The target is a thioredoxin from Rhodopirellula, or possibly one domain of that protein, and the binder is a nanobody (VHH). Everything said here about binding, structures and outcomes alike, comes from computation rather than measurement.

Target sequence: MEEDKPLMVVVGAPWCPACETLKKTTIANMQNSGELDGVSVALVDRDAEPELAKTLMENEKMIPQIILYSKTEDGRWSRRKLTGYQPVQPVRSLIKRVTATLGRG

Starting design: QVQLQESGGGLVQAGGSLRLSCKASGIAFSLALMTWYRQAPGKERELVALILTNGATKTVDSVKGRFTISRDNVQNTVYLEMNNLKPEDTAVYYCNAYLFLSQESYWGQGTQVTVSS

Structure prediction before any mutation:
Amino acid sequence: MEEDKPLMVVVGAPWCPACETLKKTTIANMQNSGELDGVSVALVDRDAEPELAKTLMENEKMIPQIILYSKTEDGRWSRRKLTGYQPVQPVRSLIKRVTATLGRG
Amino acid sequence: QVQLQESGGGLVQAGGSLRLSCKASGIAFSLALMTWYRQAPGKERELVALILTNGATKTVDSVKGRFTISRDNVQNTVYLEMNNLKPEDTAVYYCNAYLFLSQESYWGQGTQVTVSS
Repeated sequence: MEEDKPLMVVVGAPWCPACETLKKTTIANMQNSGELDGVSVALVDRDAEPELAKTLMENEKMIPQIILYSKTEDGRWSRRKLTGYQPVQPVRSLIKRVTATLGRG
Repeated sequence: QVQLQESGGGLVQAGGSLRLSCKASGIAFSLALMTWYRQAPGKERELVALILTNGATKTVDSVKGRFTISRDNVQNTVYLEMNNLKPEDTAVYYCNAYLFLSQESYWGQGTQVTVSS
């Protein structure tokens, strides 16, 4: 099941107020409502894991980042990213775009 | 009790190939982000390749097209296939497991790769 789920990576830092707000409001609210049940969520602290975070963030250095990895029906990988604090609606739209691509509407 | 054991290192001529393995025990391997790092003498440790829990991969530009990371979740093993090796690839290669639920990293003890000209 984990191999079939999209992976949402959230890169942030504990000193970053926008990162903590994203985690404690948007992500937590979506987890509590069940909207993230079909998505694996990985939190990465940029300062504790600097090389991992740098690799995941590529050329963008601002945090927080939400990076969604998913496999399309043709077996290719899709990578989509949101930068900065995000309320629920943009994150919801990102997830729905991936699930619609997998033919689940 | 977490163990990551690298193998497959050694001495190889420039242009040669090696395949590194890292067998993991004591972790929920399917929930780990797996990476290979390397550290050359006198240099800081650097990430060379990453494979996510769902199989998506990323390699750094310096090894792009030459190194391939893969994972076998049945054997709890991550691999690094290294082709067209160059002397600058000489380093100790380390396997790392990042467990995203606990946000903890675990390291192997490293395997030496030496590329002679």

Residues are numbered sequentially along each chain, not by an antibody scheme. In the starting model, the binder's CDR2 lies against target Leu7, Tyr69 and Trp77 and reaches a helix carrying target Leu52, Thr55 and Leu56. Binder framework residues Tyr37 and Leu47 rest on the same helix. CDR3 meets the target strand around Ala42 and Leu43 and the loop residue Glu49, while CDR1 touches the target's acidic N-terminus. Each candidate makes one substitution in the working design, the best so far, and is compared with it.

## Candidate 1: T53F

T53F, in CDR2, makes predicted binding weaker and is not kept. Binder Thr53 only grazes the target, whereas phenylalanine lies against target Leu7, Tyr69 and Trp77. The pose shifts, however: CDR1 gains contacts, while binder Tyr37, Leu47 and Leu50 lose packing against the target helix. The ring seems to gain its place at the expense of the wider fit.

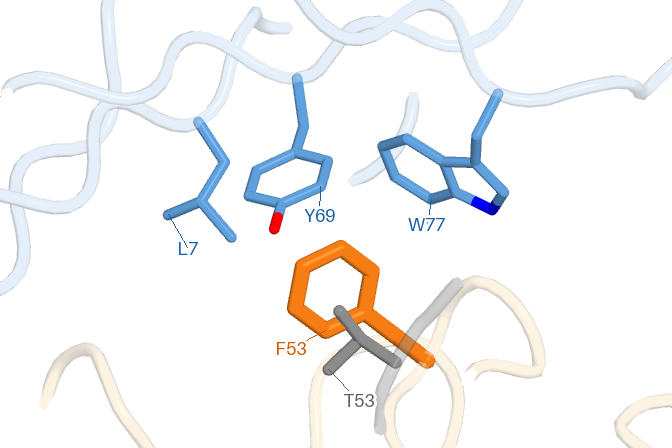
T53F beside target Leu7, Tyr69 and Trp77, with the old binder laid onto the new pose, the old side chain gray, the new one orange and target residues blue. In every panel, a dashed line is a polar contact in that particular model; the discussion ignores those that don't recur across predictions.

## Candidate 2: L52F

With L52F in CDR2, predicted affinity falls, so leucine stays. The ring preserves the leucine's contacts with target Leu7 and Tyr69 and adds target Leu56. Binder Leu33 also gains a contact, but binder Leu47 and Leu50 lose packing on the target helix, which may outweigh the gains.

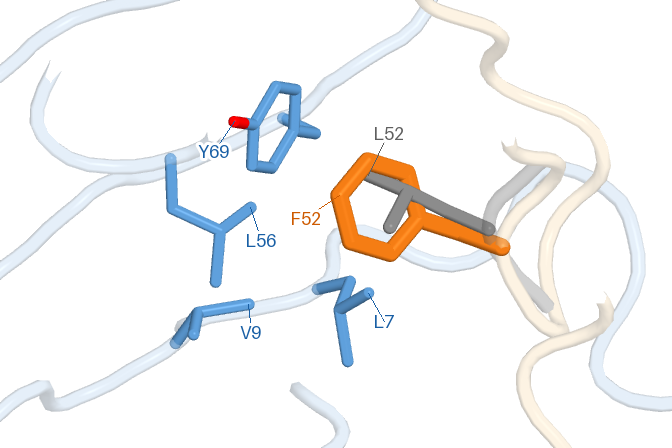
L52F with target Leu7, Val9, Leu56 and Tyr69.

## Candidate 3: S30D

S30D, in CDR1, leaves predicted binding about the same and is not adopted. Neither serine nor aspartate makes a lasting contact with the target, so the new charge probably has little to act on. Binder Leu50 slips off target Leu52 at no evident cost.

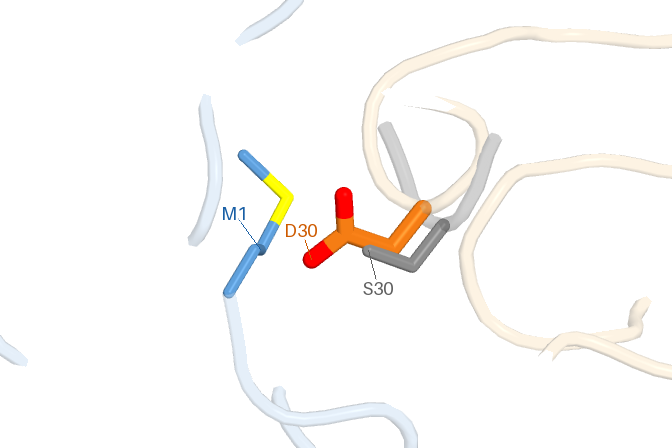
S30D with target Met1.

## Candidate 4: L50F

Predicted affinity holds steady with L50F in CDR2, and the working design keeps leucine. Both side chains rest on target Leu52 and Leu56, and phenylalanine also reaches Thr55. This face of the helix appears to accept a larger hydrophobic group without rewarding it.

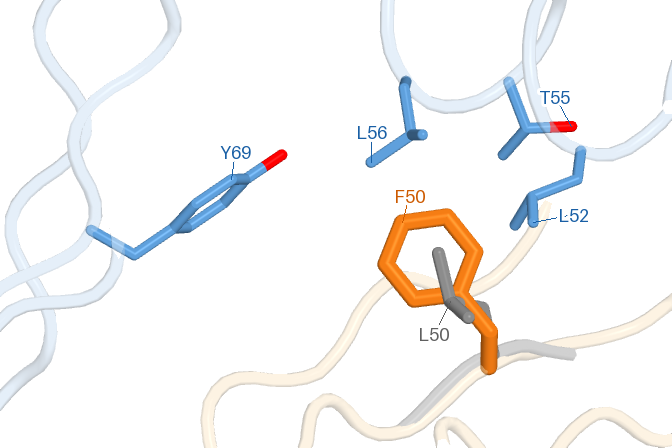
L50F with target Leu52, Thr55, Leu56 and Tyr69.

## Candidate 5: Y98R

Y98R, in CDR3, is predicted to impair binding severely and is set aside. Binder Tyr98 hydrogen-bonds to the backbone of target Leu43 and lies against target Val44, Glu49 and Leu52. With arginine, no reliable binding arrangement emerges, so there are no new contacts to interpret. A long, charged side chain may suit this partly hydrophobic spot poorly.

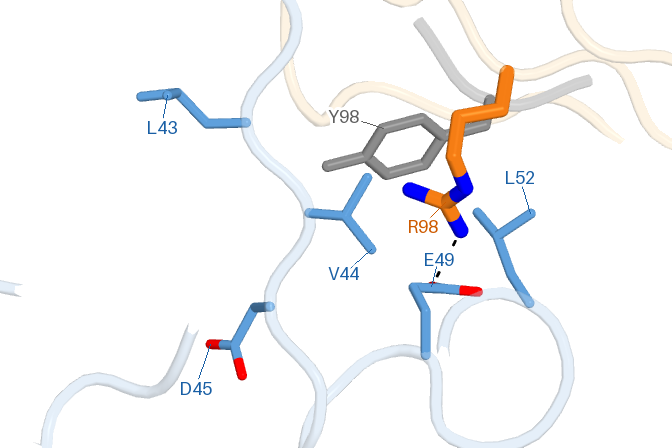
Y98R with target Leu43, Val44, Asp45, Glu49 and Leu52.

## Candidate 6: L50Y

Predicted binding is far weaker with L50Y, which is dropped. The model cannot place the binder with confidence. Phenylalanine is tolerated here and tyrosine differs only by a hydroxyl, so the likely problem is a polar group pressed toward target Leu52 and Leu56 without a hydrogen-bond partner.

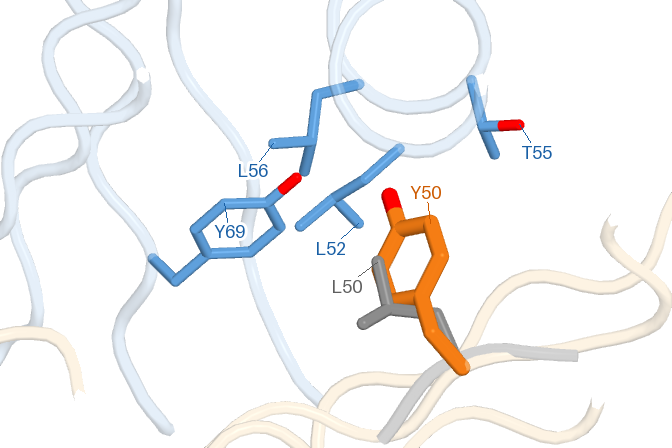
L50Y with target Leu52, Thr55, Leu56 and Tyr69.

## Candidate 7: Y98L

Y98L makes predicted binding stronger and enters the working design. Leucine gives up the tyrosine's hydrogen bond and most of its packing, retaining only target Glu49, and binder Ser105 loses its hydrogen bond to that glutamate. In exchange, binder Gln103 takes over the bond to the backbone of target Leu43, and binder Asn54 settles against target Leu7. The smaller side chain may let its neighbors seat better.

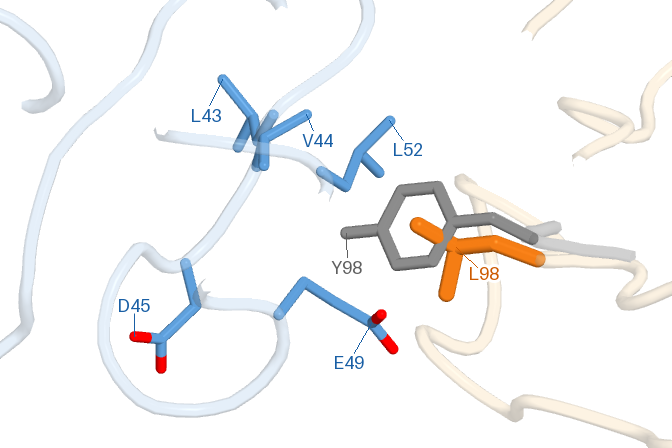
Y98L with target Leu43, Val44, Asp45, Glu49 and Leu52.

## Candidate 8: F100D

Predicted affinity falls sharply with F100D in CDR3, so phenylalanine remains. Its ring covers target Ala42, while aspartate finds no stable partner. Binder Ser105 regains its bond to target Glu49, but binder Asn54 loses one to the backbone of target Lys5. A short carboxylate is presumably a poor cover for this nonpolar stretch of strand.

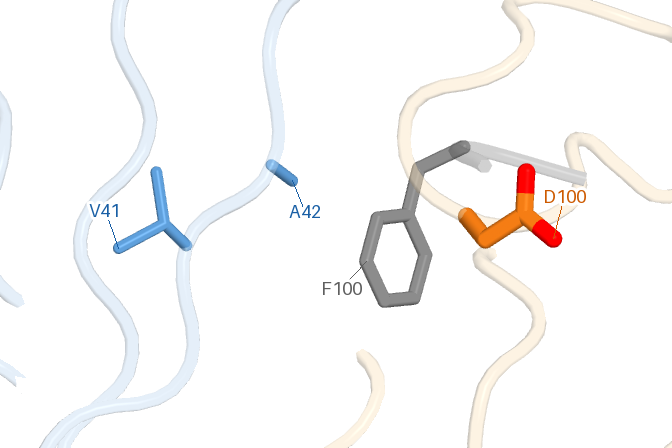
F100D with target Val41 and Ala42.

## Candidate 9: A56V

A56V, in CDR2, is predicted to impair binding greatly and is not carried forward. Binder Ala56 fits against target Tyr69 and Trp77, and the valine version yields no dependable model of the complex. The space beside these rings may be too tight for a branched side chain.

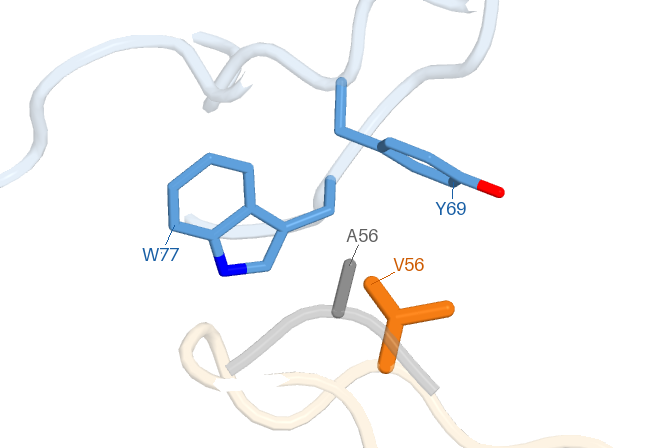
A56V with target Tyr69 and Trp77.

## Candidate 10: G55A

G55A, next door in CDR2, makes predicted binding much weaker, and glycine is retained. Binder Gly55 merely brushes target Trp77, and with alanine the binder's placement becomes uncertain. So light a contact does not explain the loss. The turn may need a backbone shape that glycine adopts easily, or may lack room for a methyl group.

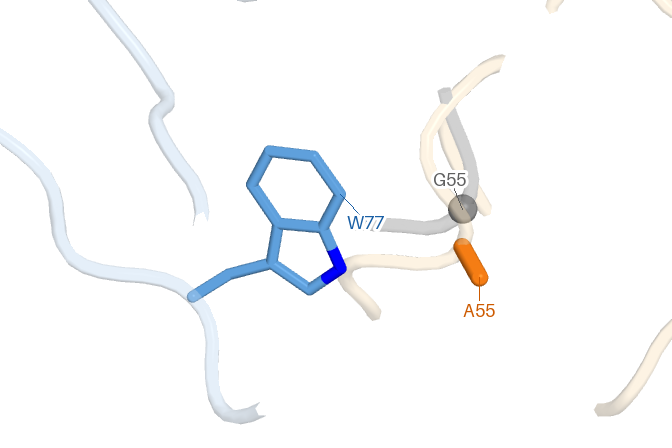
G55A with target Trp77.

## Candidate 11: K58E

Predicted affinity rises with K58E in CDR2, which joins Y98L in the working design. Binder Lys58 lies on target Thr55 and forms a salt bridge with target Glu58. The glutamate instead pairs with target Arg79, and both hydrogen-bonds to and packs against target Tyr69. These new partners apparently outweigh the like charge of nearby target Glu58 and the loss of binder Leu50's contact with target Leu56.

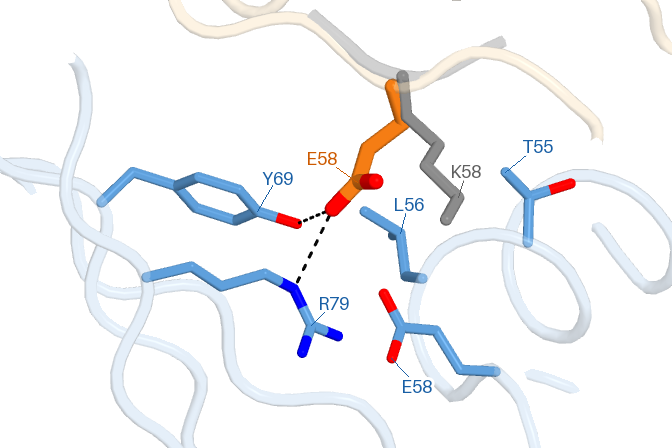
K58E with target Thr55, Leu56, Glu58, Tyr69 and Arg79.

## Candidate 12: L52F

L52F, now made alongside Y98L and K58E, is predicted to improve binding and is carried forward. The ring keeps target Leu7 and Tyr69 and extends to Leu56 and, this time, Val9. The only contact lost is between binder Leu50 and target Thr55. The intervening substitutions may position the ring to fill this hydrophobic patch better than in candidate 2, though their separate roles are untested.

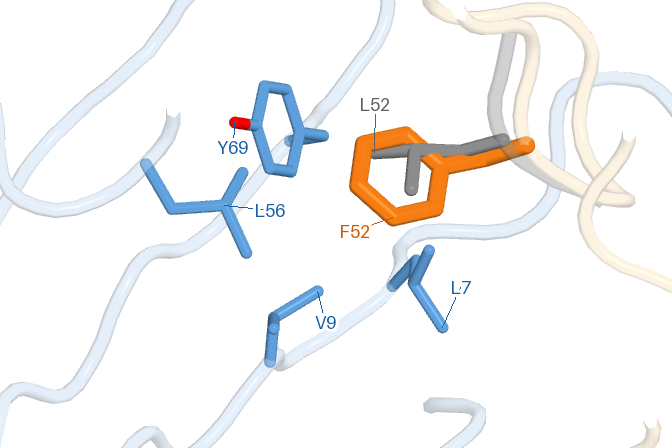
L52F with target Leu7, Val9, Leu56 and Tyr69.

## Candidate 13: A56V

In the updated working design, A56V makes predicted binding far weaker and is again rejected. Valine keeps the alanine's contacts with target Tyr69 and Trp77 and adds Leu7, while binder Phe100 gains target Leu43. However, binder Phe52 comes off target Tyr69, and binder Asn54 loses its backbone hydrogen bond with target Asp4. The extra bulk seems to push CDR2 out of place, consistent with candidate 9.

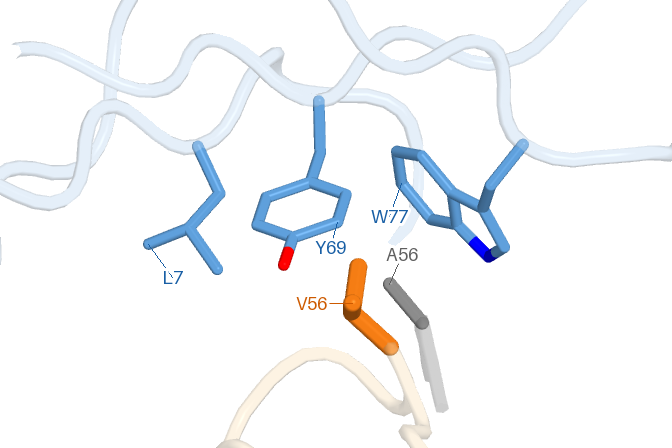
A56V with target Leu7, Tyr69 and Trp77.

## Candidate 14: L98Y

Restoring tyrosine with L98Y causes a large fall in predicted affinity, so leucine stays. Like leucine, the tyrosine now packs only on target Glu49. It does not recover its original bond to the backbone of target Leu43, and binder Gln103 loses that bond too. Added packing between binder Glu58 and target Arg79 does not compensate. The ring probably crowds out the glutamine.

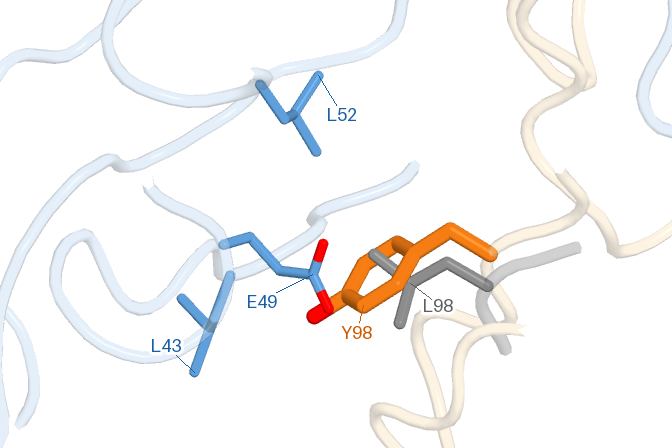
L98Y with target Leu43, Glu49 and Leu52.

## Candidate 15: L98R

L98R is predicted to impair binding heavily and is discarded. Arginine keeps the leucine's packing on target Glu49, adds a salt bridge to it and hydrogen-bonds to the backbone of target Leu43. Yet binder Gln103 loses its bond to that backbone, and binder Asn54 loses its bond with target Asp4. As with tyrosine, a large side chain here appears to cost its neighbors more than it contributes.

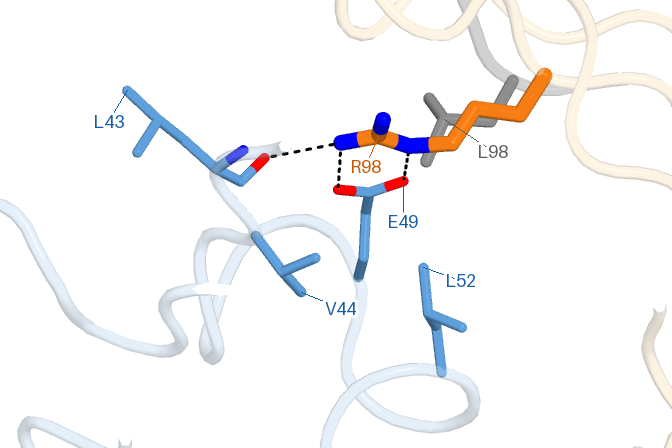
L98R with target Leu43, Val44, Glu49 and Leu52.

## Candidate 16: S105K

With S105K in CDR3, predicted binding is essentially unchanged, and serine is kept. Serine hardly reaches target Glu49, while lysine lies against it and forms a salt bridge. The pair may be exposed enough that water competes for both charges, leaving little net gain.

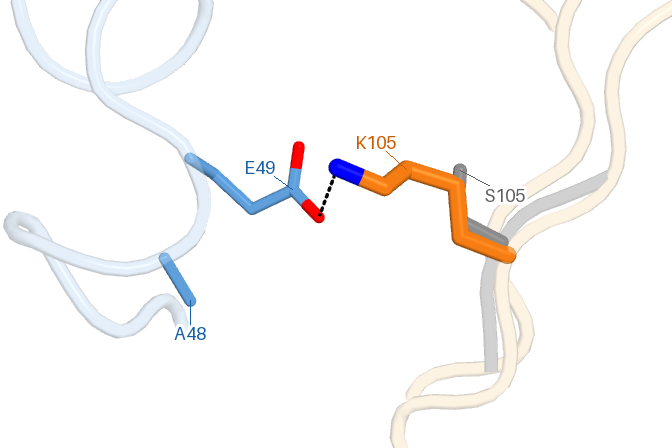
S105K with target Ala48 and Glu49.

## Candidate 17: F52Y

F52Y lowers predicted affinity, leaving phenylalanine in the working design. Tyrosine still lies against target Leu7, Val9 and Tyr69 and adds a hydrogen bond to Tyr69, but it loses target Leu56. Binder Glu58 gains packing on target Arg79. The new bond probably does not repay the cost of bringing a hydroxyl into a hydrophobic patch.

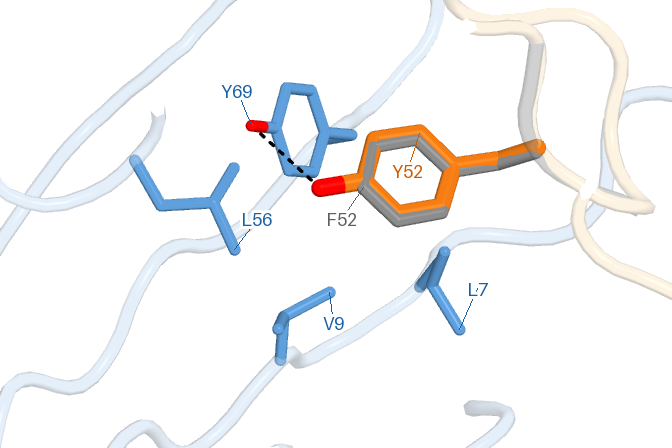
F52Y with target Leu7, Val9, Leu56 and Tyr69.

## Candidate 18: L31M

L31M, in CDR1, makes no real difference to predicted affinity and is not adopted. Leucine rests on target Glu2, and methionine on target Met1 instead. Chain ends are often mobile, which may be why exchanging these contacts matters so little.

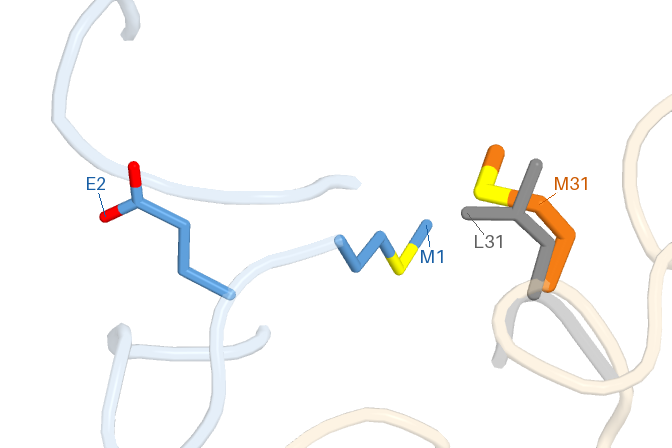
L31M with target Met1 and Glu2.

## Candidate 19: E58D

Predicted binding is much weaker with E58D, so glutamate remains. Aspartate has the same charge but is one methylene shorter. It loses the salt bridge with target Arg79 and the hydrogen bond and packing with target Tyr69, while staying near the like charge of target Glu58. Reach therefore seems essential to making an acid useful here.

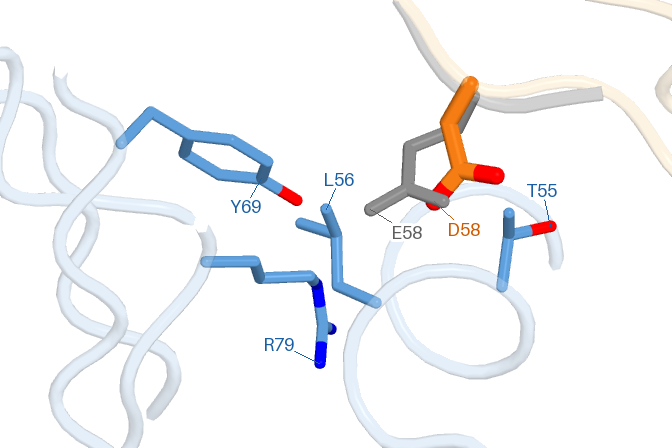
E58D with target Thr55, Leu56, Tyr69 and Arg79.

## The final design

The best design overall is candidate 12, which carries L52F, K58E and Y98L. Its predicted binding is far stronger than that of the starting design, and its interface is modelled with confidence.

Final sequence: QVQLQESGGGLVQAGGSLRLSCKASGIAFSLALMTWYRQAPGKERELVALIFTNGATETVDSVKGRFTISRDNVQNTVYLEMNNLKPEDTAVYYCNALLFLSQESYWGQGTQVTVSS

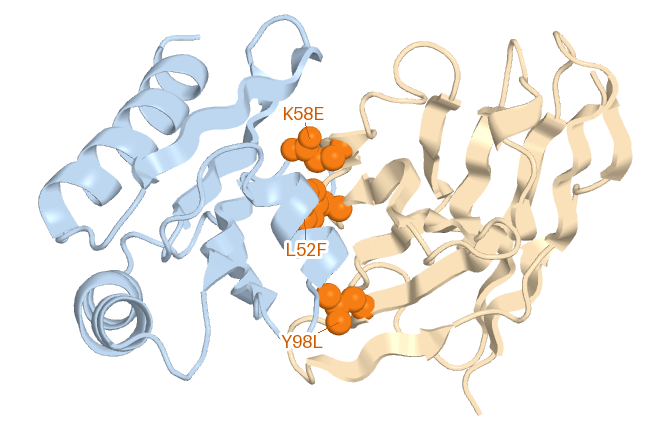
The whole final complex, with the target pale blue, the binder pale orange and the side chains that differ from the start as orange spheres.

## What this target wants

The predictions favor a closely fitted CDR2. Binder position 52 does best with phenylalanine against target Leu7, Val9, Leu56 and Tyr69, although its advantage over leucine appears only with Leu98 and Glu58 in the binder. Position 58 favors glutamate, long enough to reach target Tyr69 and Arg79. Gly55 and Ala56 are best kept small beside target Trp77. Binder Asn54, never varied, ties the loop to the backbone of target Asp4 and Lys5.

In CDR3, the predictions favor leucine at position 98, apparently leaving binder Gln103 room to bond to the backbone of target Leu43, and phenylalanine at position 100 over target Ala42. Binder Leu33, Tyr37 and Leu47, also never varied, cover the target helix, and position 50 tolerates leucine or phenylalanine.

The models argue against hydroxyl-bearing rings at binder positions 50 and 52, added bulk at 53, 55 and 56, tyrosine or arginine at 98, and aspartate at 58 or 100. The substitutions tried at 30, 31 and 105 make little difference. A new contact or salt bridge is not enough to raise predicted affinity, so each is best judged by what happens to the rest of the interface.